The target, a bacterial tetratricopeptide repeat protein: MLLDSERYEAVIAYGKEAINQLDDNKIEAGFSIAEQGWEAFPDSGAKWNQAYNYAKTFFLRALKYNNLPIAKQWLDRMVENNNTLHLFESEIEHMQAKYEFETGNKEEAFQLWKNLVKQKGVGYRYFEYDDPKYKEFYNTRK

The starting design, a minibinder of 63 residues: MATLPEIIQQVAGGEFIEEPPELLREQLVDVLKEHGATPEEIREALREFRRVLRRVMRRRARR

Predicted structure:
């Protein structure tokens, strides 16, 4: 379901400030503020359509900083939202594969990407819009 | 089940979406097909998607 714009503006304010702190290299402060924005979703972030991309934003930032425990936390939130809304099954698999790759679990990452590549209509879509290292890894190992 | 506005907003409507428009469009079509949308419903969704996307891209530009 969609959170109304007034309540979502409160979430946005936290998210923007979190990004400002992260861009200023204040990593712990940035993720702490991101948590406050997540908690501003009523009931649970899993319920709201806007919560998915909020969580994805901080998942990708945590990966960028090689903070794998924080990345896992945000990935789990994306997964929980998708288990409720069922809108981004293919993207979730790609994001899980990226997480496994970055933790060094290369065989699990490969299997996730192999399954994703075989899905009808999806092909190499997510590789084309991401860091080329993931596509290079998959193609070398296949 | 998710409504068309919910799907469009999740694909393209978030303040923090940074994916290229081409990926977002492909995701929208895939999601709509998975939810049983007809070709006419997909065409309508793509028109509304362009409207939502323009609003999102203007917000990104102001930041």
């Amino acid at each position: 379901m969609l959170l109304d714009s007034e309540r979502y503006e409160a979430v946005i304010a936290y998210g923007k400030e979190a990004i400002n702190q992260l861009d200023d290299n204040k990593i712990e402060a940035g993720f702490s503020i991101a948590e406050q924005g997540w908690e501003a979703f009523p009931d649970s972030g899993a319920k709201w359509n806007q919560a998915y991309n909020y969580a994805k934003t901080f998942f990708l930032r945590a990966l960028k900083y090689n903070n794998l425990p924080i990345a896992k936390q945000w990935l789990d939130r994306m997964v929980e939202n998708n288990n409720t809304l069922h809108l981004f099954e293919s993207e979730i698999e790609h994001m899980q594969a990226k997480y496994e790759f970055e933790t060094g679990n290369k065989e699990e990452a490969f299997q996730l990407w192999k399954n994703l590549v075989k899905q009808k209509g999806v092909g190499y879509r997510y590789f084309e819009y991401d860091d080329p290292k993931y596509k290079e890894f998959y193609n070398t190992r296949k | 089940m998710a409504t068309l506005p919910e799907i469009i907003q999740q694909v393209a409507g978030g303040e923090f979406i940074e994916e290229p428009p081409e990926l977002l469009r492909e995701q929208l079509v895939d999601v709509l097909k998975e939810h049983g949308a007809t070709p006419e419903e997909i065409r309508e969704a793509l028109r509304e998607f362009r409207r939502v996307l323009r609003r999102v891209m203007r917000r990104r530009a102001r930041r």

The site was mostly helical. The binder's first helix lay against target Asn49 and a loop bearing Leu87 and Phe88. The binder's connecting loop set Phe16 among target Ile12, Gly15 and Tyr54, and its second helix ran past target Glu91, Arg125, Tyr126 and Tyr129.

Structures and outcomes alike were computed, not measured by experiment. Each mutant was made from, and compared with, the best binder so far, called the template.

## Ile7Val and Gly14Ile

Here Ile7Val and Gly14Ile were examined. Predicted binding was diminished. In the template, Ile7 only grazed target Leu87, and Gly14 target Tyr8. The mutant could not be placed reliably, so its contacts offered no explanation. The binder's loop may have needed glycine's flexibility.

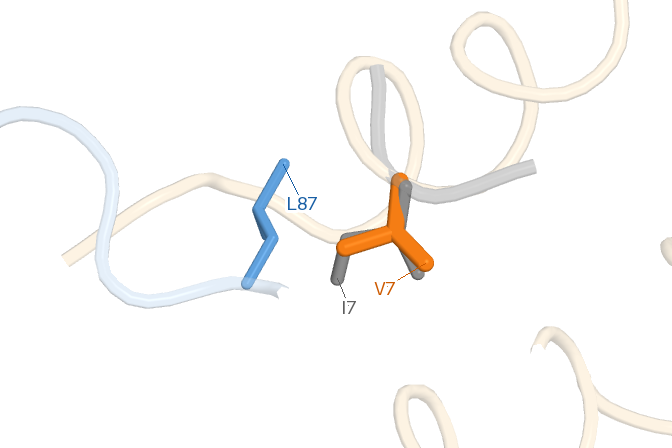
Ile7Val beside target Leu87, with the old side chain gray, the new one orange and the target blue. Only one of the repeated predictions is pictured each time, with dashes for its possible hydrogen bonds; the text follows the consensus of the predictions, so the two can differ.

## Val11Met and Glu19Trp

The changes were Val11Met and Glu19Trp, and the modelled hold on the target was looser. Val11 had rested on target Phe88, while Glu19, in the loop, formed a salt bridge with target Lys56. No dependable complex emerged. Either the added bulk or the lost charge could have been responsible.

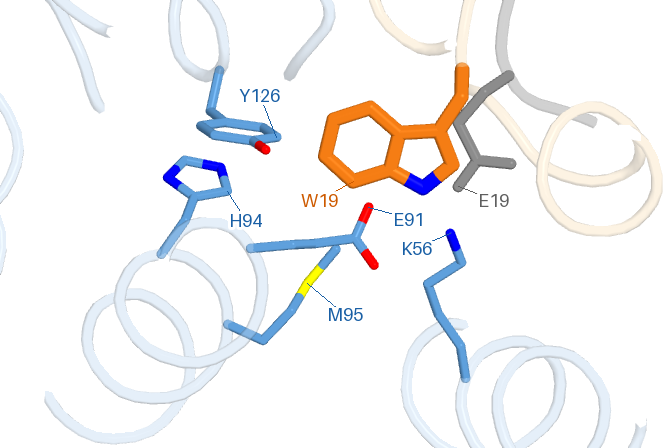
Glu19Trp, laid onto the template's pose, near target Lys56, Glu91 and Tyr126.

## Glu15Asp and Ile17Val

For Glu15Asp with Ile17Val, the computed call was no real difference. Binder position 15 exchanged packing against target Ile12 for a salt bridge with Lys16, and Val17 met target Asn53 as isoleucine had. The loop's gains and losses apparently balanced, and the template was kept.

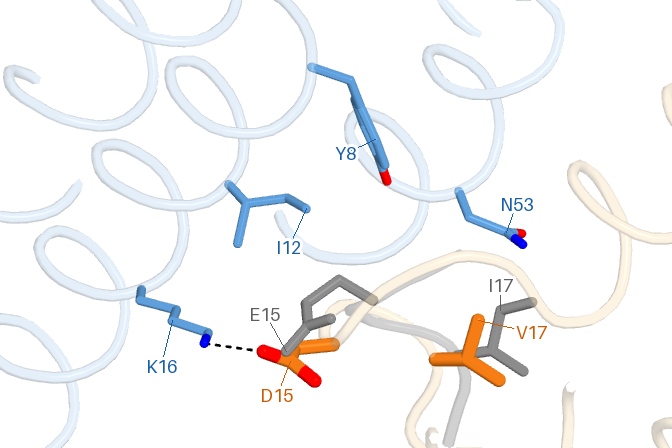
Glu15Asp and Ile17Val with target Ile12, Lys16 and Asn53.

## Leu23Glu and Gln27Arg

With Leu23Glu and Gln27Arg introduced into the second helix, predicted affinity rose. Gln27 had hydrogen-bonded to target Glu91. The longer, positive arginine made this a salt bridge and also reached target Asn53 and Phe88, which plausibly outweighed its closeness to the positive Lys56. Glu23 kept leucine's contact with target Tyr129 but lost Arg125 and Tyr126. Neither change was tested alone, and both entered the template.

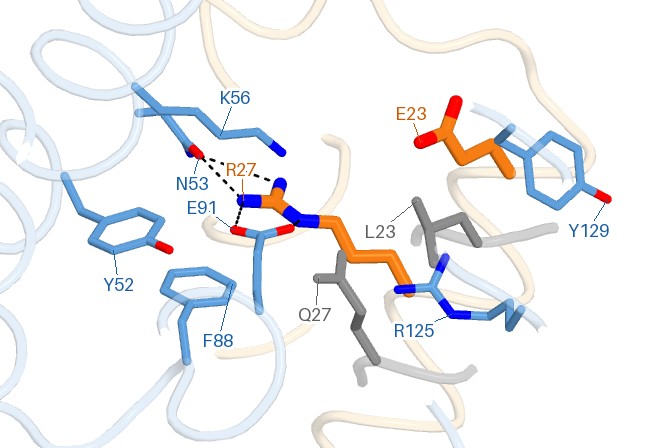
Gln27Arg and Leu23Glu with target Asn53, Phe88, Glu91 and Tyr129.

## Glu26Asp and His35Arg

The Glu26Asp, His35Arg form was predicted to grip more tightly. Asp26 preserved the packing against target Arg125 and Tyr129 and the hydrogen bond to Tyr129. Arg35 stayed on target Leu87 but lost histidine's bond to the His86 backbone. These contacts did not explain the gain, though a new salt bridge from binder Glu34 to target Lys120 may have helped. Both changes were carried forward.

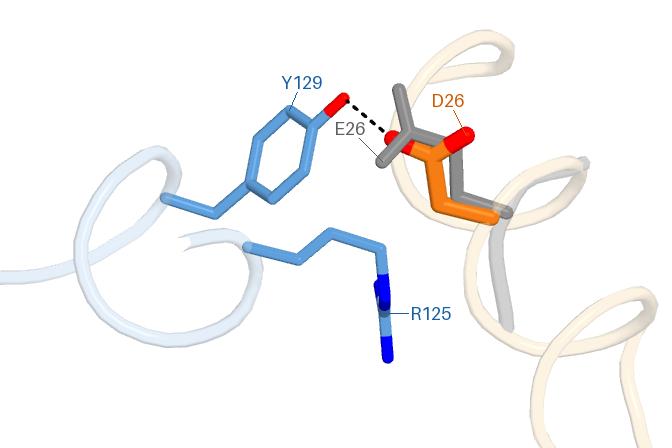
Glu26Asp beside target Arg125 and Tyr129.

## Glu23Leu and Arg27Lys

Here Glu23Leu and Arg27Lys were examined. Modelled binding was greatly diminished. Leu23 still touched target Tyr129, and Lys27 retained target Glu91 and Phe88 but lost the hydrogen bond to Asn53. Charge alone may not have sufficed, since arginine's broad guanidinium group bridges partners more readily than lysine's single amine.

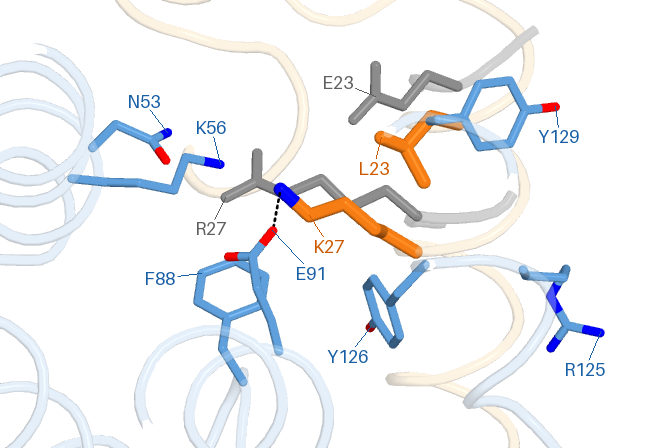
Arg27Lys and Glu23Leu with target Asn53, Phe88, Glu91 and Tyr129.

## Phe16Leu and Glu23Pro

The changes were Phe16Leu and Glu23Pro, and the predicted hold was far looser. Leu16 remained in its patch but lost target Ile19 and Asn53, picking up Lys16. Pro23 still met target Tyr129, yet proline may have distorted the helix, as binder Arg27 also lost its bond to target Asn53.

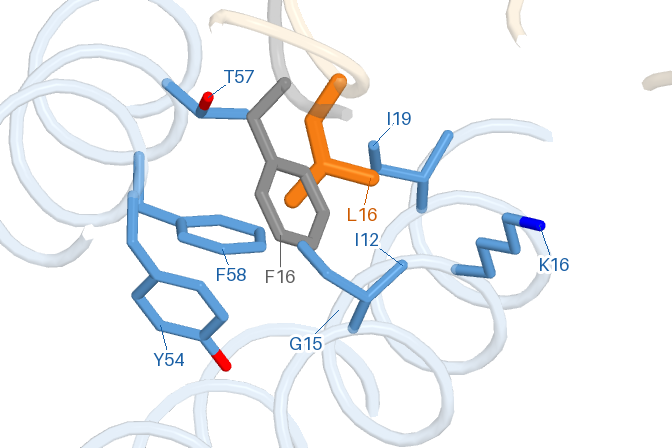
Phe16Leu among target Ile12, Gly15, Ile19 and Tyr54.

## Phe16Leu and Arg27Lys

For Phe16Leu with Arg27Lys, the computed call was worse. Both positions lost target Asn53, and Leu16 again fell short of target Ile19. These conservative replacements kept hydrophobicity and charge, so shape probably mattered. The drop was smaller than in the two preceding mutants, hinting that their changes at position 23 had carried a cost too.

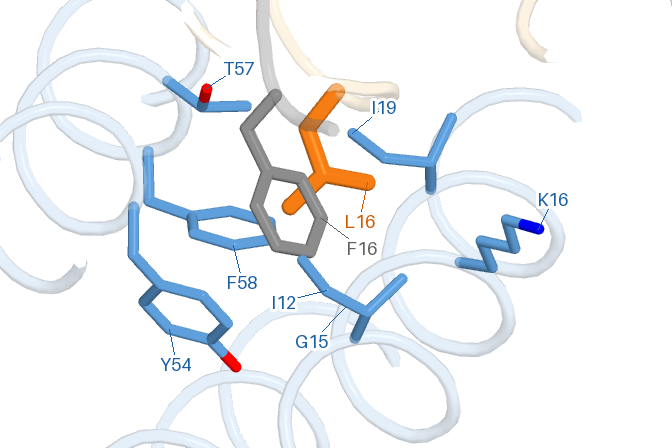
Phe16Leu with target Ile12, Lys16, Ile19 and Thr57.

## Val11Phe and Ile17Asn

With Val11Phe and Ile17Asn introduced, expected affinity fell sharply. Phe11 still lay against target Phe88, and Asn17 replaced packing with a hydrogen bond to target Asn53. Binder Arg27, however, lost those same two partners. The new side chains may have displaced it, so that a local gain cost more elsewhere.

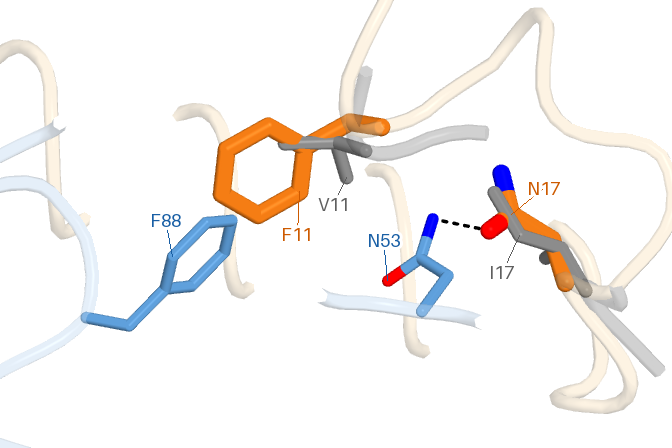
Val11Phe and Ile17Asn beside target Asn53 and Phe88.

## Glu15Gln and Asp30Tyr

The Glu15Gln, Asp30Tyr form was modelled as gripping far less tightly, and its placement was uncertain. Glu15 had touched target Ile12, while Asp30 had a salt bridge with target Arg125 and a hydrogen bond to Tyr126. Two negative charges were removed, and losing the one paired with arginine seemed the likelier harm.

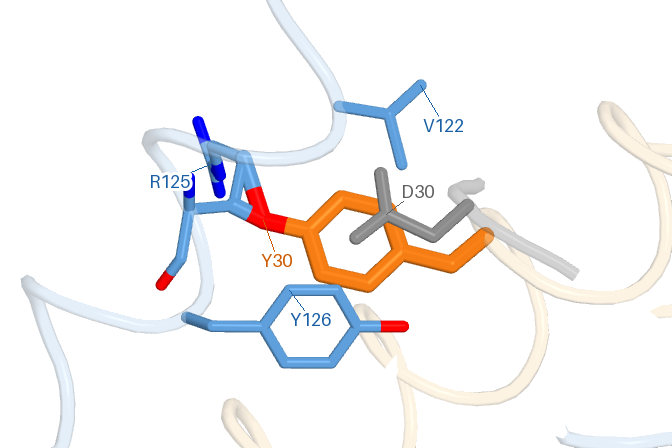
Asp30Tyr near target Val122, Arg125 and Tyr126.

## Glu23Leu and Glu34Lys

Here Glu23Leu and Glu34Lys were examined. Predicted binding was much diminished. Lys34 turned a likely repulsion from target Glu89 into a salt bridge, but gave up glutamate's links to target Ser90 and Lys120, perhaps a poor trade. Leu23 kept target Tyr129, though its presence in a second large drop suggested that it shared the blame.

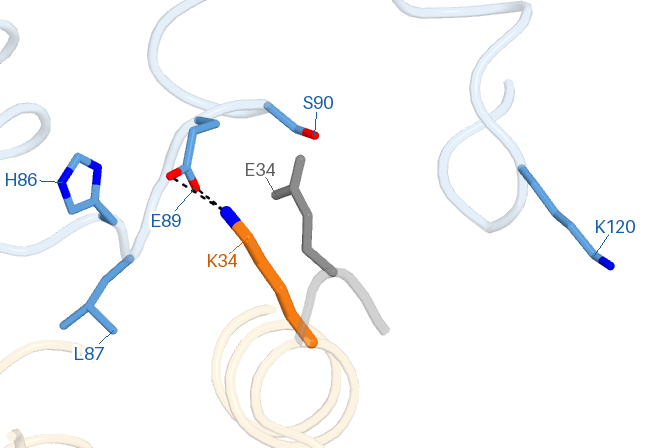
Glu34Lys with target Glu89, Ser90 and Lys120.

## Glu15Lys and Glu34Pro

The changes were Glu15Lys and Glu34Pro, and the computed hold was much looser. Lys15 paired with target Glu9 but came near the like charge of target Lys16. Pro34 made no lasting contact and, lacking a backbone amide hydrogen, probably weakened the second helix. Binder Phe16 also slipped from target Ile19 and Asn53.

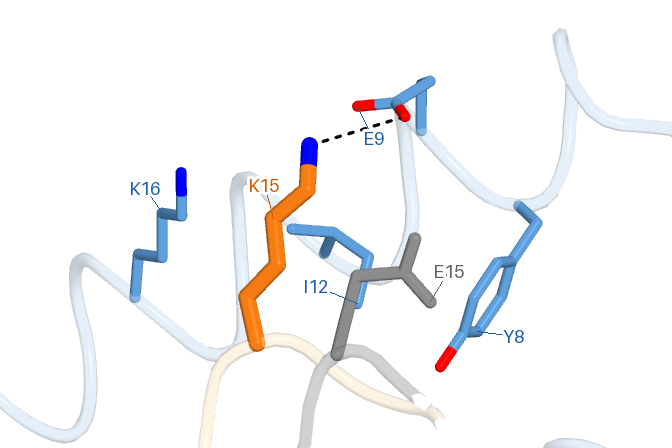
Glu15Lys beside target Glu9, Ile12 and Lys16.

## Phe16Ser and Val31Phe

For Phe16Ser with Val31Phe, the predicted call was far worse, with no trustworthy bound arrangement. Small, polar serine presumably could not fill the ring's place among target Ile12, Ile19 and Tyr54. Phenylalanine may also have crowded target Leu87 and Phe88, where Val31 had fitted.

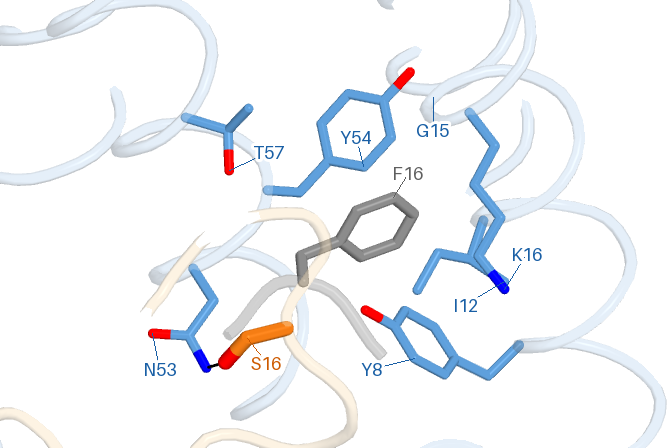
Phe16Ser among target Ile12, Gly15, Asn53 and Tyr54.

## Ile17Val and Asp30Glu

With Ile17Val and Asp30Glu introduced, modelled affinity rose. Val17 maintained the contact with target Asn53. Glu30 kept aspartate's salt bridge to target Arg125 and hydrogen bond to Tyr126 and, one methylene longer, also packed against that tyrosine. This was the likelier source of the gain, although no mutant isolated it. Both changes joined the template.

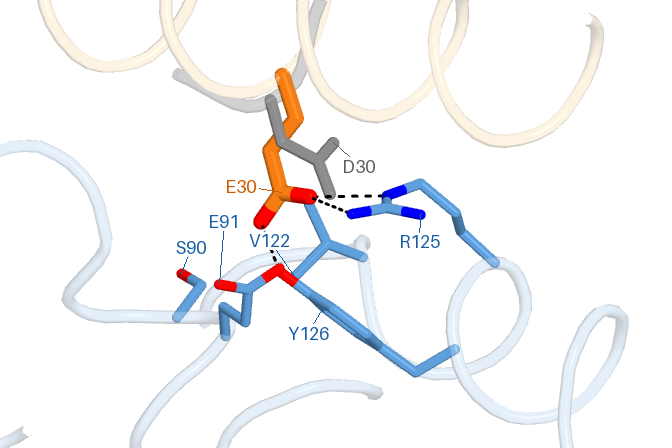
Asp30Glu with target Val122, Arg125 and Tyr126.

## Arg27Val and Arg35Met

The Arg27Val, Arg35Met form was expected to grip far less tightly, and no convincing complex was found. Arg27 had linked target Asn53, Phe88 and Glu91, while Arg35 only leaned on target Leu87. Methionine could plausibly supply such packing, but valine had neither the reach nor the charge of arginine.

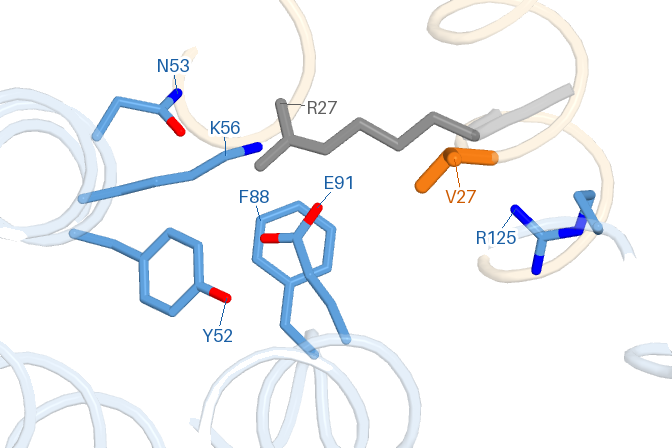
Arg27Val near target Asn53, Lys56, Phe88 and Glu91.

## Ala2Gln and Val11Ala

Here Ala2Gln and Val11Ala were examined. Computed binding was essentially unaffected. Near the binder's N-terminus, where alanine had no regular partner, Gln2 hydrogen-bonded to target Asn49 and touched Leu85 and Leu87. Ala11, however, all but lost target Phe88. The effects may have cancelled, and neither change was kept.

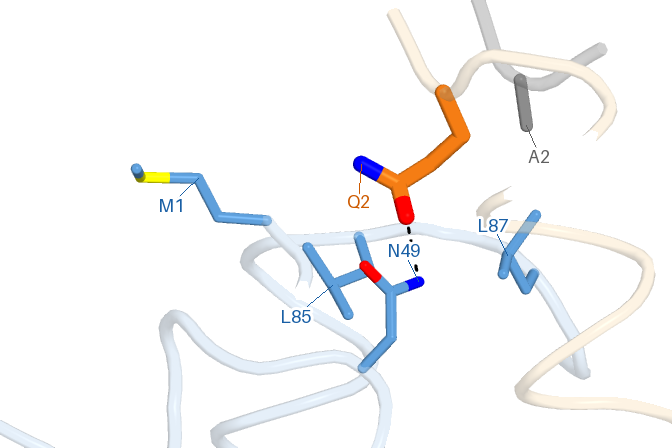
Ala2Gln beside target Asn49, Leu85 and Leu87.

## Ala2Gln and Phe16Leu

The changes were Ala2Gln and Phe16Leu, and the predicted hold was far looser. Gln2 again bonded to target Asn49, while Leu16 lost target Ile19, Asn53 and the backbone hydrogen bond to Thr57. Since Gln2 had just been tolerated and every Leu16 mutant had fared worse, the missing ring was the probable cause.

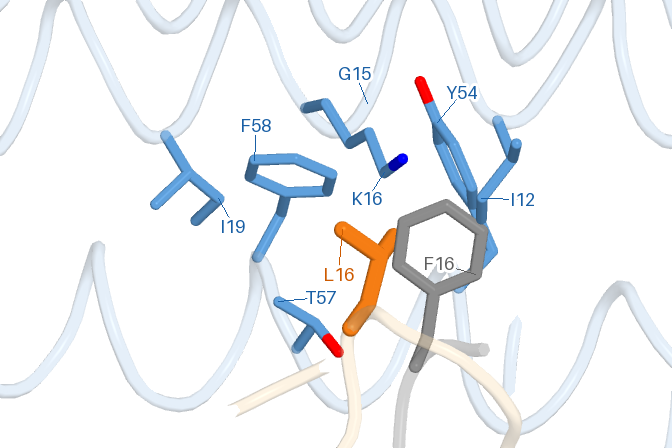
Phe16Leu with target Ile12, Ile19, Tyr54 and Thr57.

## Gln9Leu and Glu18Pro

For Gln9Leu with Glu18Pro, the modelled call was worse. Position 9, in the first helix, had no consistent target contact before or after. Pro18 removed a salt bridge with target Arg61 and may have reshaped the loop, since binder Phe16 lost its backbone bond to target Thr57.

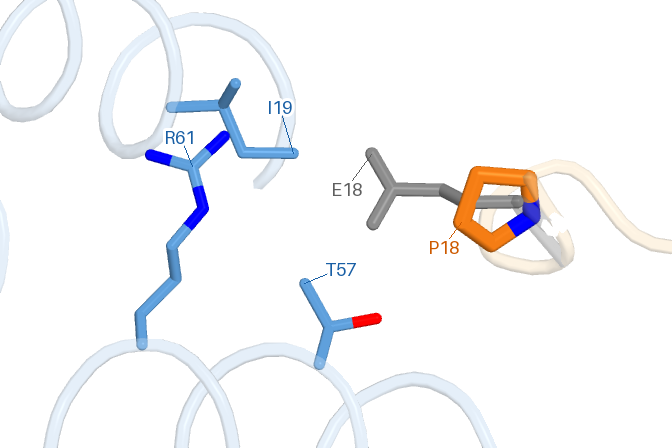
Glu18Pro near target Ile19, Thr57 and Arg61.

## Arg27Lys and Val31Phe

With Arg27Lys and Val31Phe introduced, predicted affinity fell steeply. Lys27 held target Glu91 but lost Asn53 and Phe88, and Phe31 met target Leu87 instead of Phe88. Binder Val11 also left target Phe88, and binder Glu30 left target Tyr126, suggesting that the pair disturbed the fit of both helices.

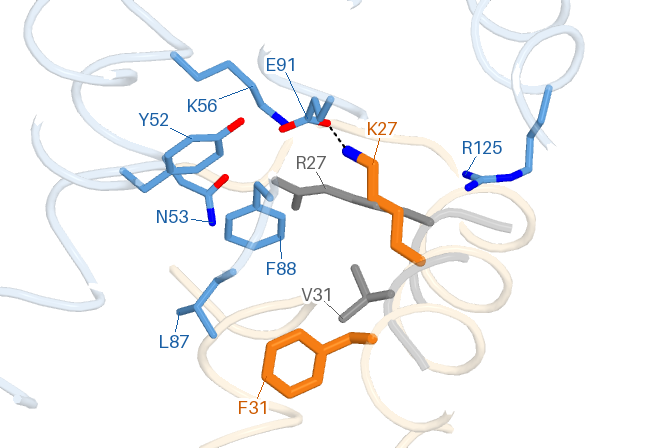
Arg27Lys and Val31Phe with target Asn53, Leu87, Phe88 and Glu91.

## What the target wanted

The best design carried Ile17Val, Leu23Glu, Glu26Asp, Gln27Arg, Asp30Glu and His35Arg. Its interface was modelled with confidence, and it was predicted to bind far better than the start.

Its sequence: MATLPEIIQQVAGGEFVEEPPEELRDRLVEVLKERGATPEEIREALREFRRVLRRVMRRRARR

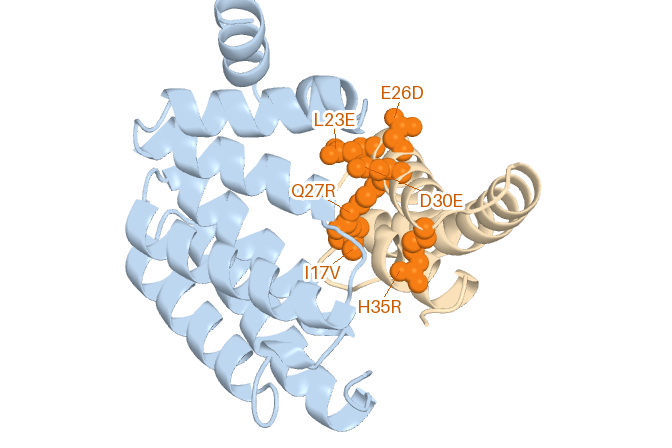
The whole final complex, with the target pale blue, the binder pale orange and side chains that differ from the start as orange spheres.

Changes came in pairs, so individual roles remained inferences. The predictions favored two binder anchors: phenylalanine at 16, filling the patch around target Ile12, Ile19 and Tyr54, and arginine at 27, joining target Asn53, Phe88 and Glu91.

Around these, they favored acidic binder residues: Glu30 against target Arg125 and Tyr126, Glu23 and Asp26 by target Tyr129, Glu18 and Glu19 opposite target Arg61 and Lys56, and Glu34 by target Ser90. Compact valines at binder positions 11 and 31 suited target Phe88, with binder Gln10 and Arg35 covering the neighbouring Leu87.

The predictions disfavored designs that shrank Phe16, replaced Arg27 even with lysine, enlarged position 11, 14 or 31, stripped the acidic contacts, or put proline at 18, 23 or 34. New contacts were favored mainly when the two anchors kept their own.